Mutating a nanobody against a DksA protein

Our target is a DksA C4-type domain-containing protein from Gammaproteobacteria.

Here is the target sequence: MTTLKQKIEALGEQDYMSDGQLAIFKEALIFEKSRLIESSKNTRNEVEEESGHTFSDPVDKSQRVIDASIRSAQEFVRSKRIKQINAALDAIRAGDFGYCEECGGEIGIARLCINPCASMDVSCQEMSETSTKQLLGTH

And here is the starting nanobody, which we number sequentially along its chain: QVQLQESGGGLVQAGGSLRLSCVASGRTLSNGPMVWFRQAPGKERKFVAAIAKYFEREAESVKGRFTISRDNAKNTVHLQMNSLKPEDTAVYYCHSEEDDDLEDYWGKGTQVTVSS

Computed backbone of the complex, before any changes:
């Protein structure tokens, strides 16, 4: 996982975005998606096993409701990340990967190595976050 | 049109080892991921390991015991399974997905049985 930057650097000098760079980012996205799907299946198995168990103690019953709520929140986060990964993979297929959806400029290798799902460069991302905070009235 | 054939399964005692092979044939034995899944009786297929050109990953339940490798010249993927446990008993399937075609290719599976 921490080897994404190392794999990219091992290519040496490349034009933005070479087939080699795209192949590495594509594999990183596919493997992250695989790991998230595995984690989701493990969560479902835990819920199914617990559902088959009978509890008469009210404290145990309350703890199970809390645990189920935590697992549901984790599943929502994983599902959202999977959607972002699918969007990034679609961008690779369309030839759009690595370019900001707002301005069309390069997102940059360094930013993509940190988050291959990035869809905006730093400037556009900051402007979007600032606008969202002002719209929601938070400080 | 990829056709996948697994081999190397069998009966083995706990603590033993097996080496599975998956031979791919047909067009497009690309640098895309080759994946092993397993399915125990009455259960869903579960991820075991995957390998592609740059990255490889094993499931947490088999990490340190199973090793995936790829021989591109022979269009073959291997799964070395060490320190086998009865819970590793399953039919093991090889899987490939062609990104351009969005098609799933599955082998017919090879049975692995680990006795106590």
């Amino acid at each position: 996982m921490t080897t994404l930057k190392q794999k990219i650097e091992a290519l040496g000098e490349q034009d933005y975005m070479s087939d080699g760079q795209l192949a590495i980012f594509k594999e990183a996205l596919i493997f992250e998606k695989s790991r998230l799907i595995e984690s989701s299946k493990n969560t479902r198995n835990e819920v199914e096993e617990e559902s088959g168990h009978t509890f008469s103690d009210p404290v145990d019953k309350s703890q199970r409701v809390i645990d189920a709520s935590i697992r549901s929140a984790q599943e929502f986060v994983r599902s959202k990340r999977i959607k972002q990964i699918n969007a990034a993979l679609d961008a690779i297929r369309a030839g759009d990967f690595g370019y900001c959806e707002e301005c069309g400029g390069e997102i940059g290798i360094a930013r993509l190595c940190i988050n291959p799902c990035a869809s905006m460069d730093v400037s556009c991302q900051e402007m979007s976050e600032t606008s969202t905070k002002q719209l929601l009235g938070t400080h | 049109q990829v056709q996948l054939q697994e081999s190397g399964g069998g009966l083995v005692q706990a603590g033993g080892s097996l080496r599975l092979s998956c031979v791919a044939s047909g067009r497009t034995l690309s640098n895309g991921p080759m994946v092993w899944f397993r399915q125990a009786p009455g259960k869903e297929r579960k991820f075991v390991a995957a390998i592609a050109k740059y990255f490889e990953r094993e499931a947490e339940s088999v990490k340190g015991r199973f090793t995936i490798s790829r021989d591109n010249a022979k269009n073959t993927v291997h799964l070395q399974m060490n320190s086998l446990k009865p819970e590793d008993t399953a039919v093991y399937y090889c899987h490939s997905e062609e990104d351009d075609d969005l098609e799933d290719y599955w082998g017919k599976g090879t049975q692995v049985t680990v006795s106590s």

Every structure and effect we discuss comes from a computer prediction of the interface, and none is measured.

We begin with Y54→R, in the binder's CDR2. This tyrosine rests against the target's K7, A23, I24 and E27, and hydrogen-bonds through backbone to K7 and E27. When introduced into this binder, the mutation is predicted to impair binding severely. The model cannot place the mutant reliably, so we have no new contacts to inspect. Arginine probably covers this patch less well than a flat ring does, and it would bring a positive charge close to the target's K7.

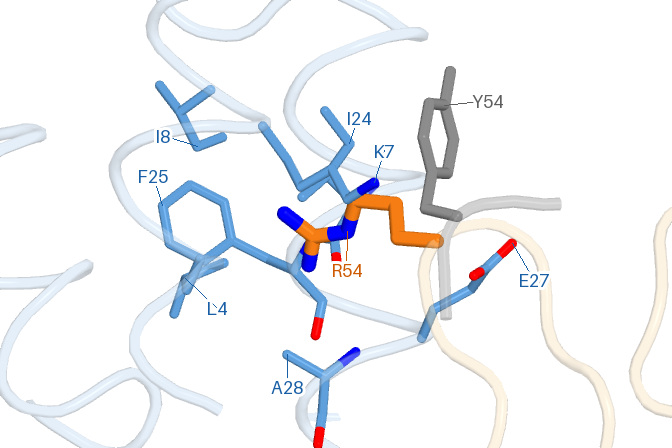
Y54→R is overlaid on the earlier pose near K7, I24 and E27, with the old side chain gray, the new one orange and target residues blue. These views use one predicted model apiece and draw its polar contacts as dashes; a bond that most other predictions lack is treated as absent in the text.

Next is R57→Y, also in CDR2. The arginine lies along the target's F31, S34 and R35, hydrogen-bonds to both the side chain and backbone of S34, and forms a salt bridge with E38. Relative to the best design so far, the mutation seems to strongly disfavor complex formation, and no dependable pose emerges. A stiff, neutral ring presumably cannot reproduce arginine's combination of flexible reach and polar contacts.

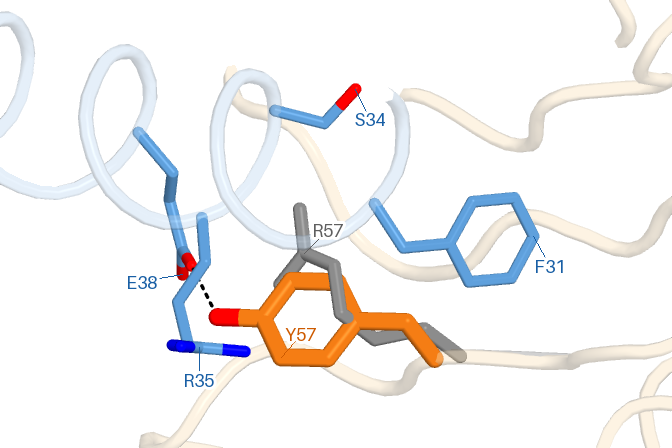
R57→Y is shown with the target's F31, S34, R35 and E38.

Staying in that loop, we try A52→N. The alanine's methyl group sits against the target's E27 and F31. With this mutation, the modelled complex seems far more loosely bound, and its arrangement becomes uncertain. The likely problem is room: asparagine puts a larger, polar group where the loop comes close to the target.

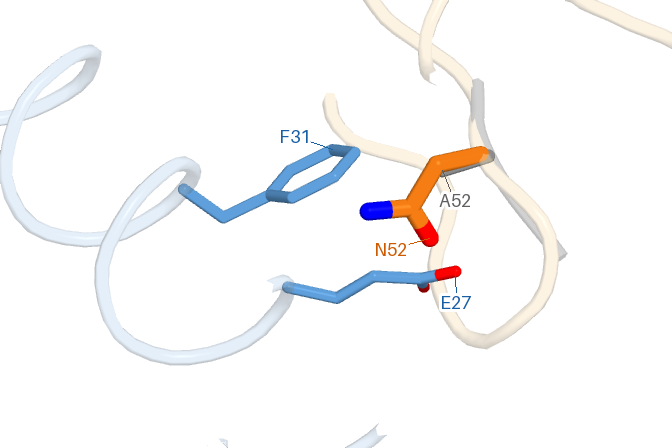
A52→N is overlaid on the earlier pose beside the target's E27 and F31.

Now we move to CDR1 for P33→L, where the proline touches the target's I30. Were the binder to take on this mutation, the expected result would be a large loss of binding. We get no trustworthy structure of the complex. Leucine is a natural partner for isoleucine, so hydrophobicity alone appears insufficient; proline's compact shape or its restraint on the backbone may be what matters.

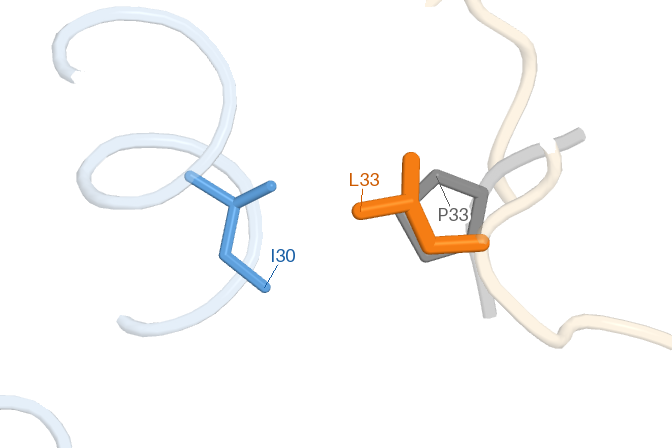
P33→L is shown next to the target's I30.

Back in CDR2, consider F55→P. The phenylalanine nestles among the target's L4, K7, I24, E27, A28 and F31, with a backbone hydrogen bond to E27. Upon this mutation, the complex is predicted to form much less readily, and the binder finds no well-defined position. Proline removes the ring that fills this largely hydrophobic hollow. It also has no backbone NH to donate and may bend the loop.

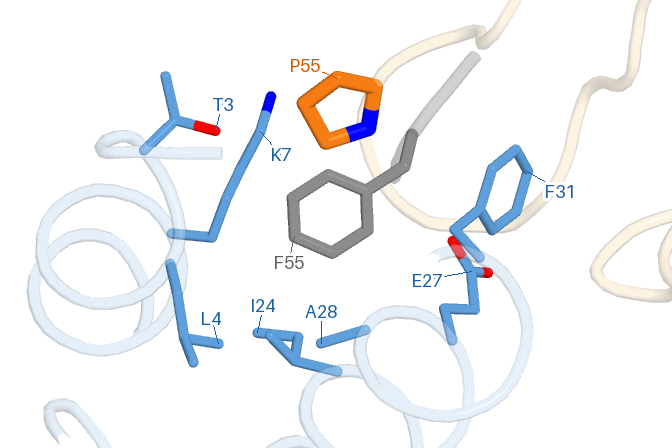
F55→P is overlaid on the earlier pose among the target's L4, K7, I24, E27, A28 and F31.

F55→Q replaces the same ring, in the same hollow, with a flexible polar side chain. Introduced into the binder, it greatly impairs predicted binding, again without a reliable pose. Glutamine leaves the backbone NH in place, so the two mutants together suggest that losing the large nonpolar side chain is damaging enough on its own.

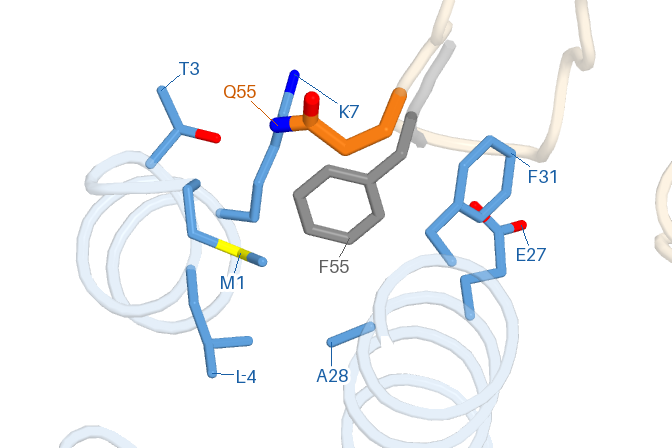
F55→Q is overlaid on the earlier pose near the target's L4, K7, E27, A28 and F31.

With P33→R we return to the proline that meets the target's I30. Compared with the best design so far, this mutation seems to heavily disfavor the modelled complex, whose geometry is left unresolved. A nonpolar replacement and a charged one both do badly here, which points toward something they share, such as extra bulk or the loss of proline's rigidity.

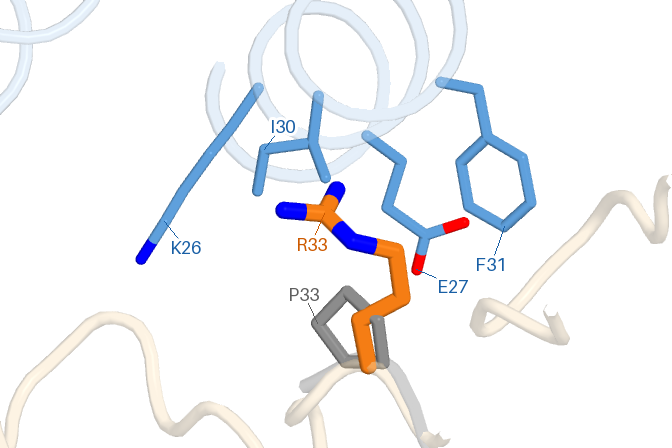
P33→R is overlaid on the earlier pose near the target's K26, E27, I30 and F31.

R57→S shortens the side chain that spans the target's F31, S34, R35 and E38. With serine here, the computed complex seems much more loosely bound, and we cannot say where the binder sits. Serine can form hydrogen bonds, but it is probably too short to make arginine's, or to cover F31 and R35.

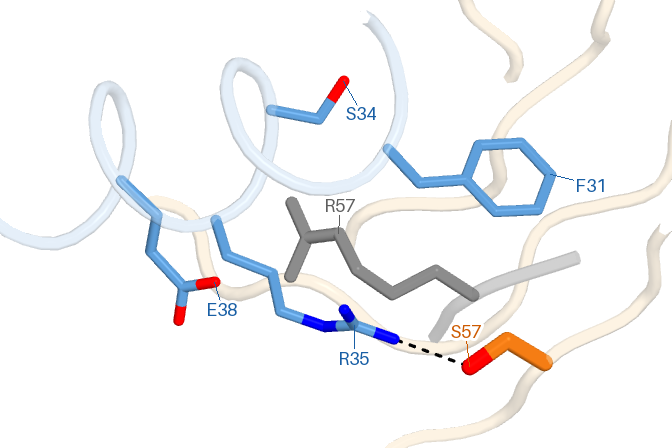
R57→S is shown with the target's F31, S34, R35 and E38.

Our next mutant is I51→M, at a CDR2 residue that only grazes the target's F31. Were the binder to adopt it, we would expect a loss of binding. No convincing pose comes back, and so faint a contact does little to explain the result. The isoleucine may instead support the loop from within the nanobody.

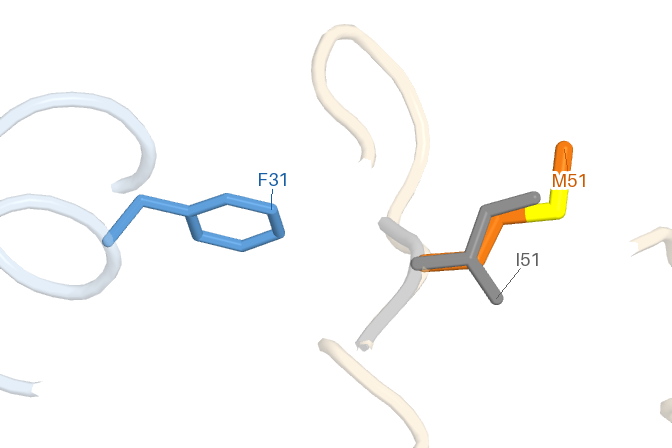
I51→M is shown near the target's F31.

Over in CDR3, D99→R alters an aspartate that forms a salt bridge with the target's K26. Upon this charge reversal, the complex forms far less readily in the prediction, with no settled arrangement. The simplest reading is that the mutation removes an attraction to K26 and may put repulsion in its place.

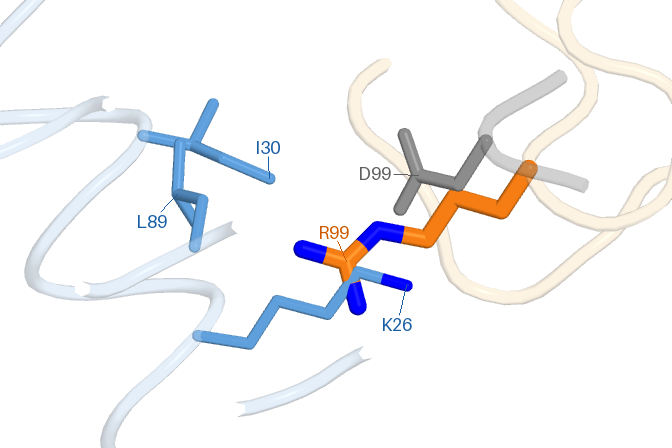
D99→R is overlaid on the earlier pose near the target's K26, I30 and L89.

I51→T revisits the isoleucine at the fringe of the target's F31. In this binder, the mutation is predicted to impair binding sharply, and the pose is again unreliable. Threonine keeps the branching but is smaller and polar, whereas methionine keeps the hydrophobicity without the branching. Perhaps the loop needs both properties, though the target contacts cannot tell us.

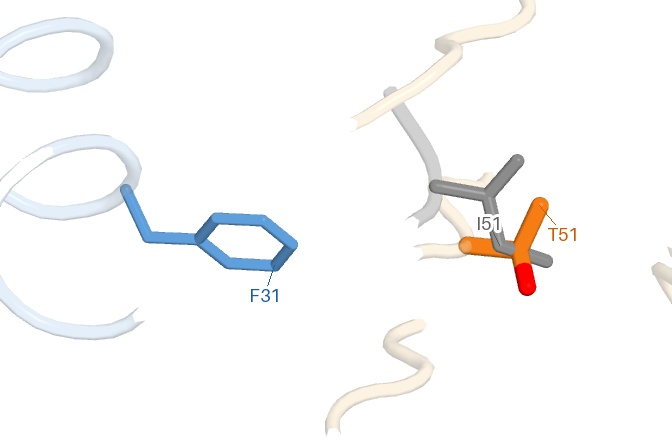
I51→T is shown near the target's F31.

Then comes K53→Q in CDR2, where the lysine's contact is a backbone hydrogen bond to the target's E27. Relative to the best design so far, the mutation seems to favor complex formation in the model, so we carry it forward. Glutamine keeps that same bond and adds no new contact, leaving the gain unexplained at the interface. Possibly a neutral side chain suits the loop better, or sits more comfortably near the target's lysines.

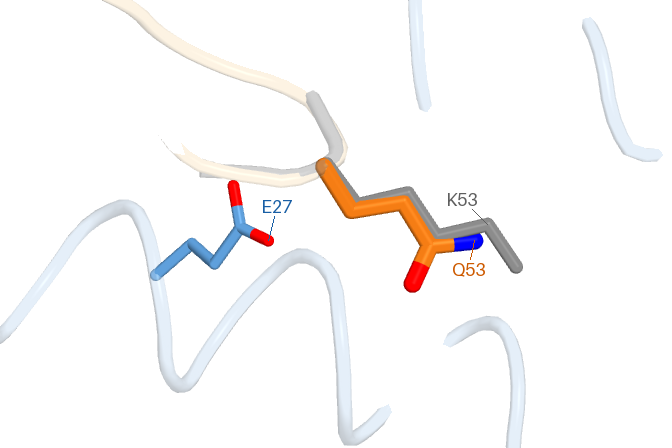
K53→Q is shown beside the target's E27.

On this new background we try R57→F, replacing the arginine that packs along the target's F31, S34 and R35 and makes polar contacts with S34 and E38. With phenylalanine, the predicted complex seems far more loosely bound. This time we can see the contacts: the ring still lies against F31 and R35, but the interactions with S34 and E38 are gone. The binder's P33 also loses a contact that it makes with the target's F31 in the best design so far. Taken with tyrosine and serine, this suggests that the position needs both length and a hydrogen-bonding tip.

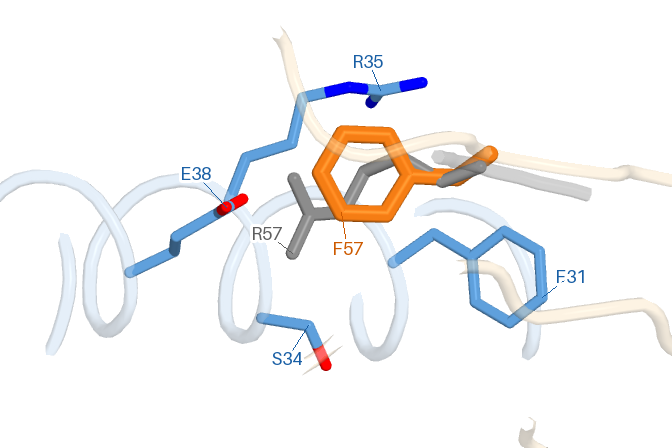
R57→F is shown with the target's F31, S34, R35 and E38.

D99→Y takes us back to the aspartate paired with the target's K26. Were the binder to acquire this mutation, the computed result would be a steep loss of binding. The model offers no firm placement. Tyrosine is neutral, so repulsion cannot be the whole story at this position; both replacements give up the salt bridge, and both add bulk.

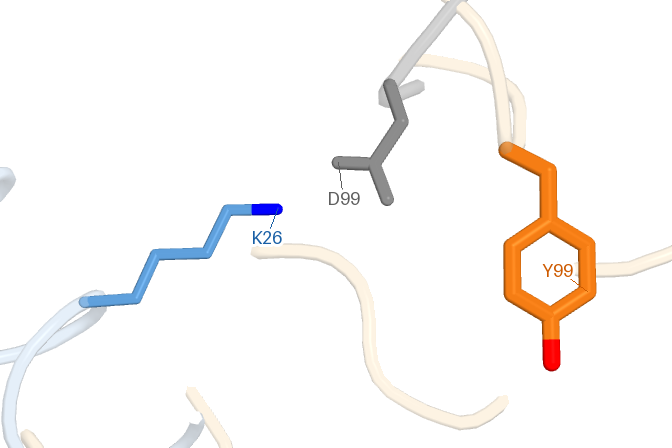
D99→Y is overlaid on the earlier pose beside the target's K26.

Now take F55→L. In the best design so far, the phenylalanine reaches the target's T3 as well as L4, K7, I24, E27, A28 and F31. Upon mutation to leucine, the complex is expected to form much less readily, and no credible pose appears. Since leucine is hydrophobic too, the hollow seems to call for the size and flat shape of the ring, which none of these replacements supplies.

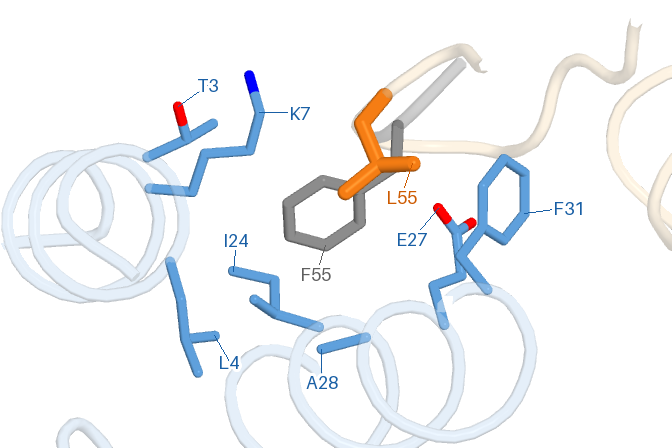
F55→L is overlaid on the earlier pose among the target's T3, L4, K7, I24, E27, A28 and F31.

L102→D changes a CDR3 leucine that has no consistent contact with the target. When introduced into the binder, it markedly impairs predicted binding. The aspartate makes no lasting contact either, although the binder's F55 loses touch with the target's T3. These contacts hardly account for so large an effect. One possibility is that another negative charge in an already acidic CDR3 disturbs the loop.

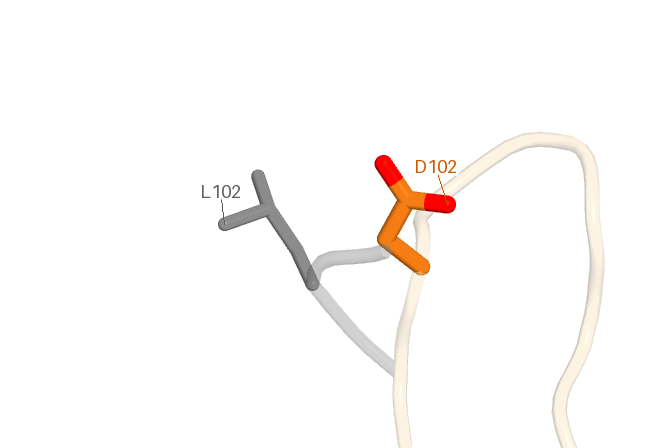
L102→D is shown with the old binder overlaid on the new pose, and no target residue is close enough to draw.

We turn to A50→Q, in CDR2, where the alanine sits against the target's F31. Relative to the best design so far, the mutation seems to favor formation of the modelled complex, and we keep it. Glutamine also packs against F31, and its longer side chain may cover that ring more fully. Meanwhile, the binder's R57 gives up its salt bridge with E38 and its hydrogen bond to the backbone of S34. The contacts therefore offer no clear explanation for the gain, but they suggest that those particular bonds are dispensable in this design.

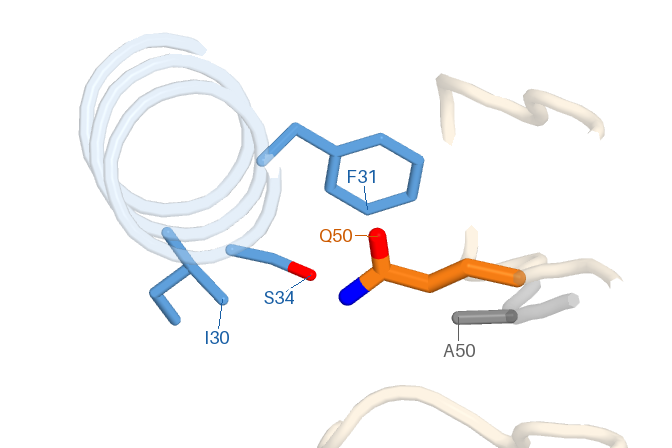
A50→Q is shown with the target's I30, F31 and S34.

That leaves A50→Q/K53→Q as our best design overall. It is predicted to bind far better than the starting nanobody, with an interface modelled at moderate confidence.

Here is its sequence: QVQLQESGGGLVQAGGSLRLSCVASGRTLSNGPMVWFRQAPGKERKFVAQIAQYFEREAESVKGRFTISRDNAKNTVHLQMNSLKPEDTAVYYCHSEEDDDLEDYWGKGTQVTVSS

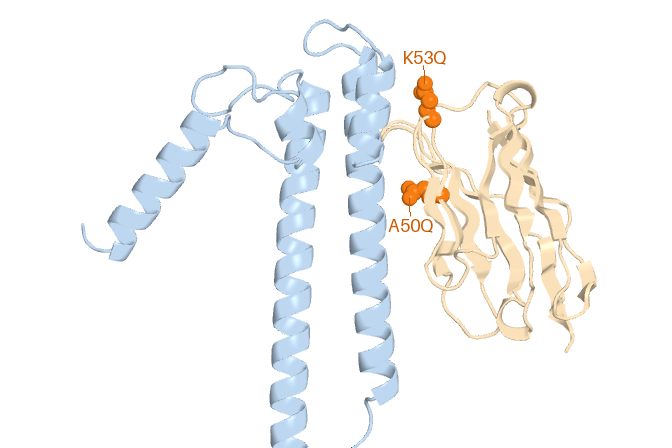
The whole final complex has the target in pale blue and the binder in pale orange, with the side chains changed by A50→Q/K53→Q as orange spheres.

So what does this target want from a binder? The predictions favor a CDR2 that lies closely against its helices, especially around E27 and F31. On the binder, they favor phenylalanine at 55 to fill the hollow among L4, I24, A28 and F31, tyrosine at 54 over K7, A23 and I24, and a small alanine at 52. Positions 53 to 55 contribute backbone hydrogen bonds to the target's E27, and glutamine is preferred to the original residue at both 50 and 53. Position 57 does best with arginine, long enough to lie along the target's F31 and R35 while hydrogen-bonding to S34.

Around that core, the binder's framework F47 rests against the target's E38. Like charges remain close where the binder's R57 meets the target's R35 and the binder's E44 approaches the target's E48, though no mutant shows that relieving either helps. The predictions also favor keeping the binder's P33, I51, D99 and L102, even though none is a main contact in the final model. What they warn against is giving up the aromatic rings at 54 and 55, crowding positions 33 and 52, putting a ring or a short side chain at 57, replacing the acid at 99 with a bulky neutral or positive residue, and assuming that a residue is free to change because it makes little contact with the target.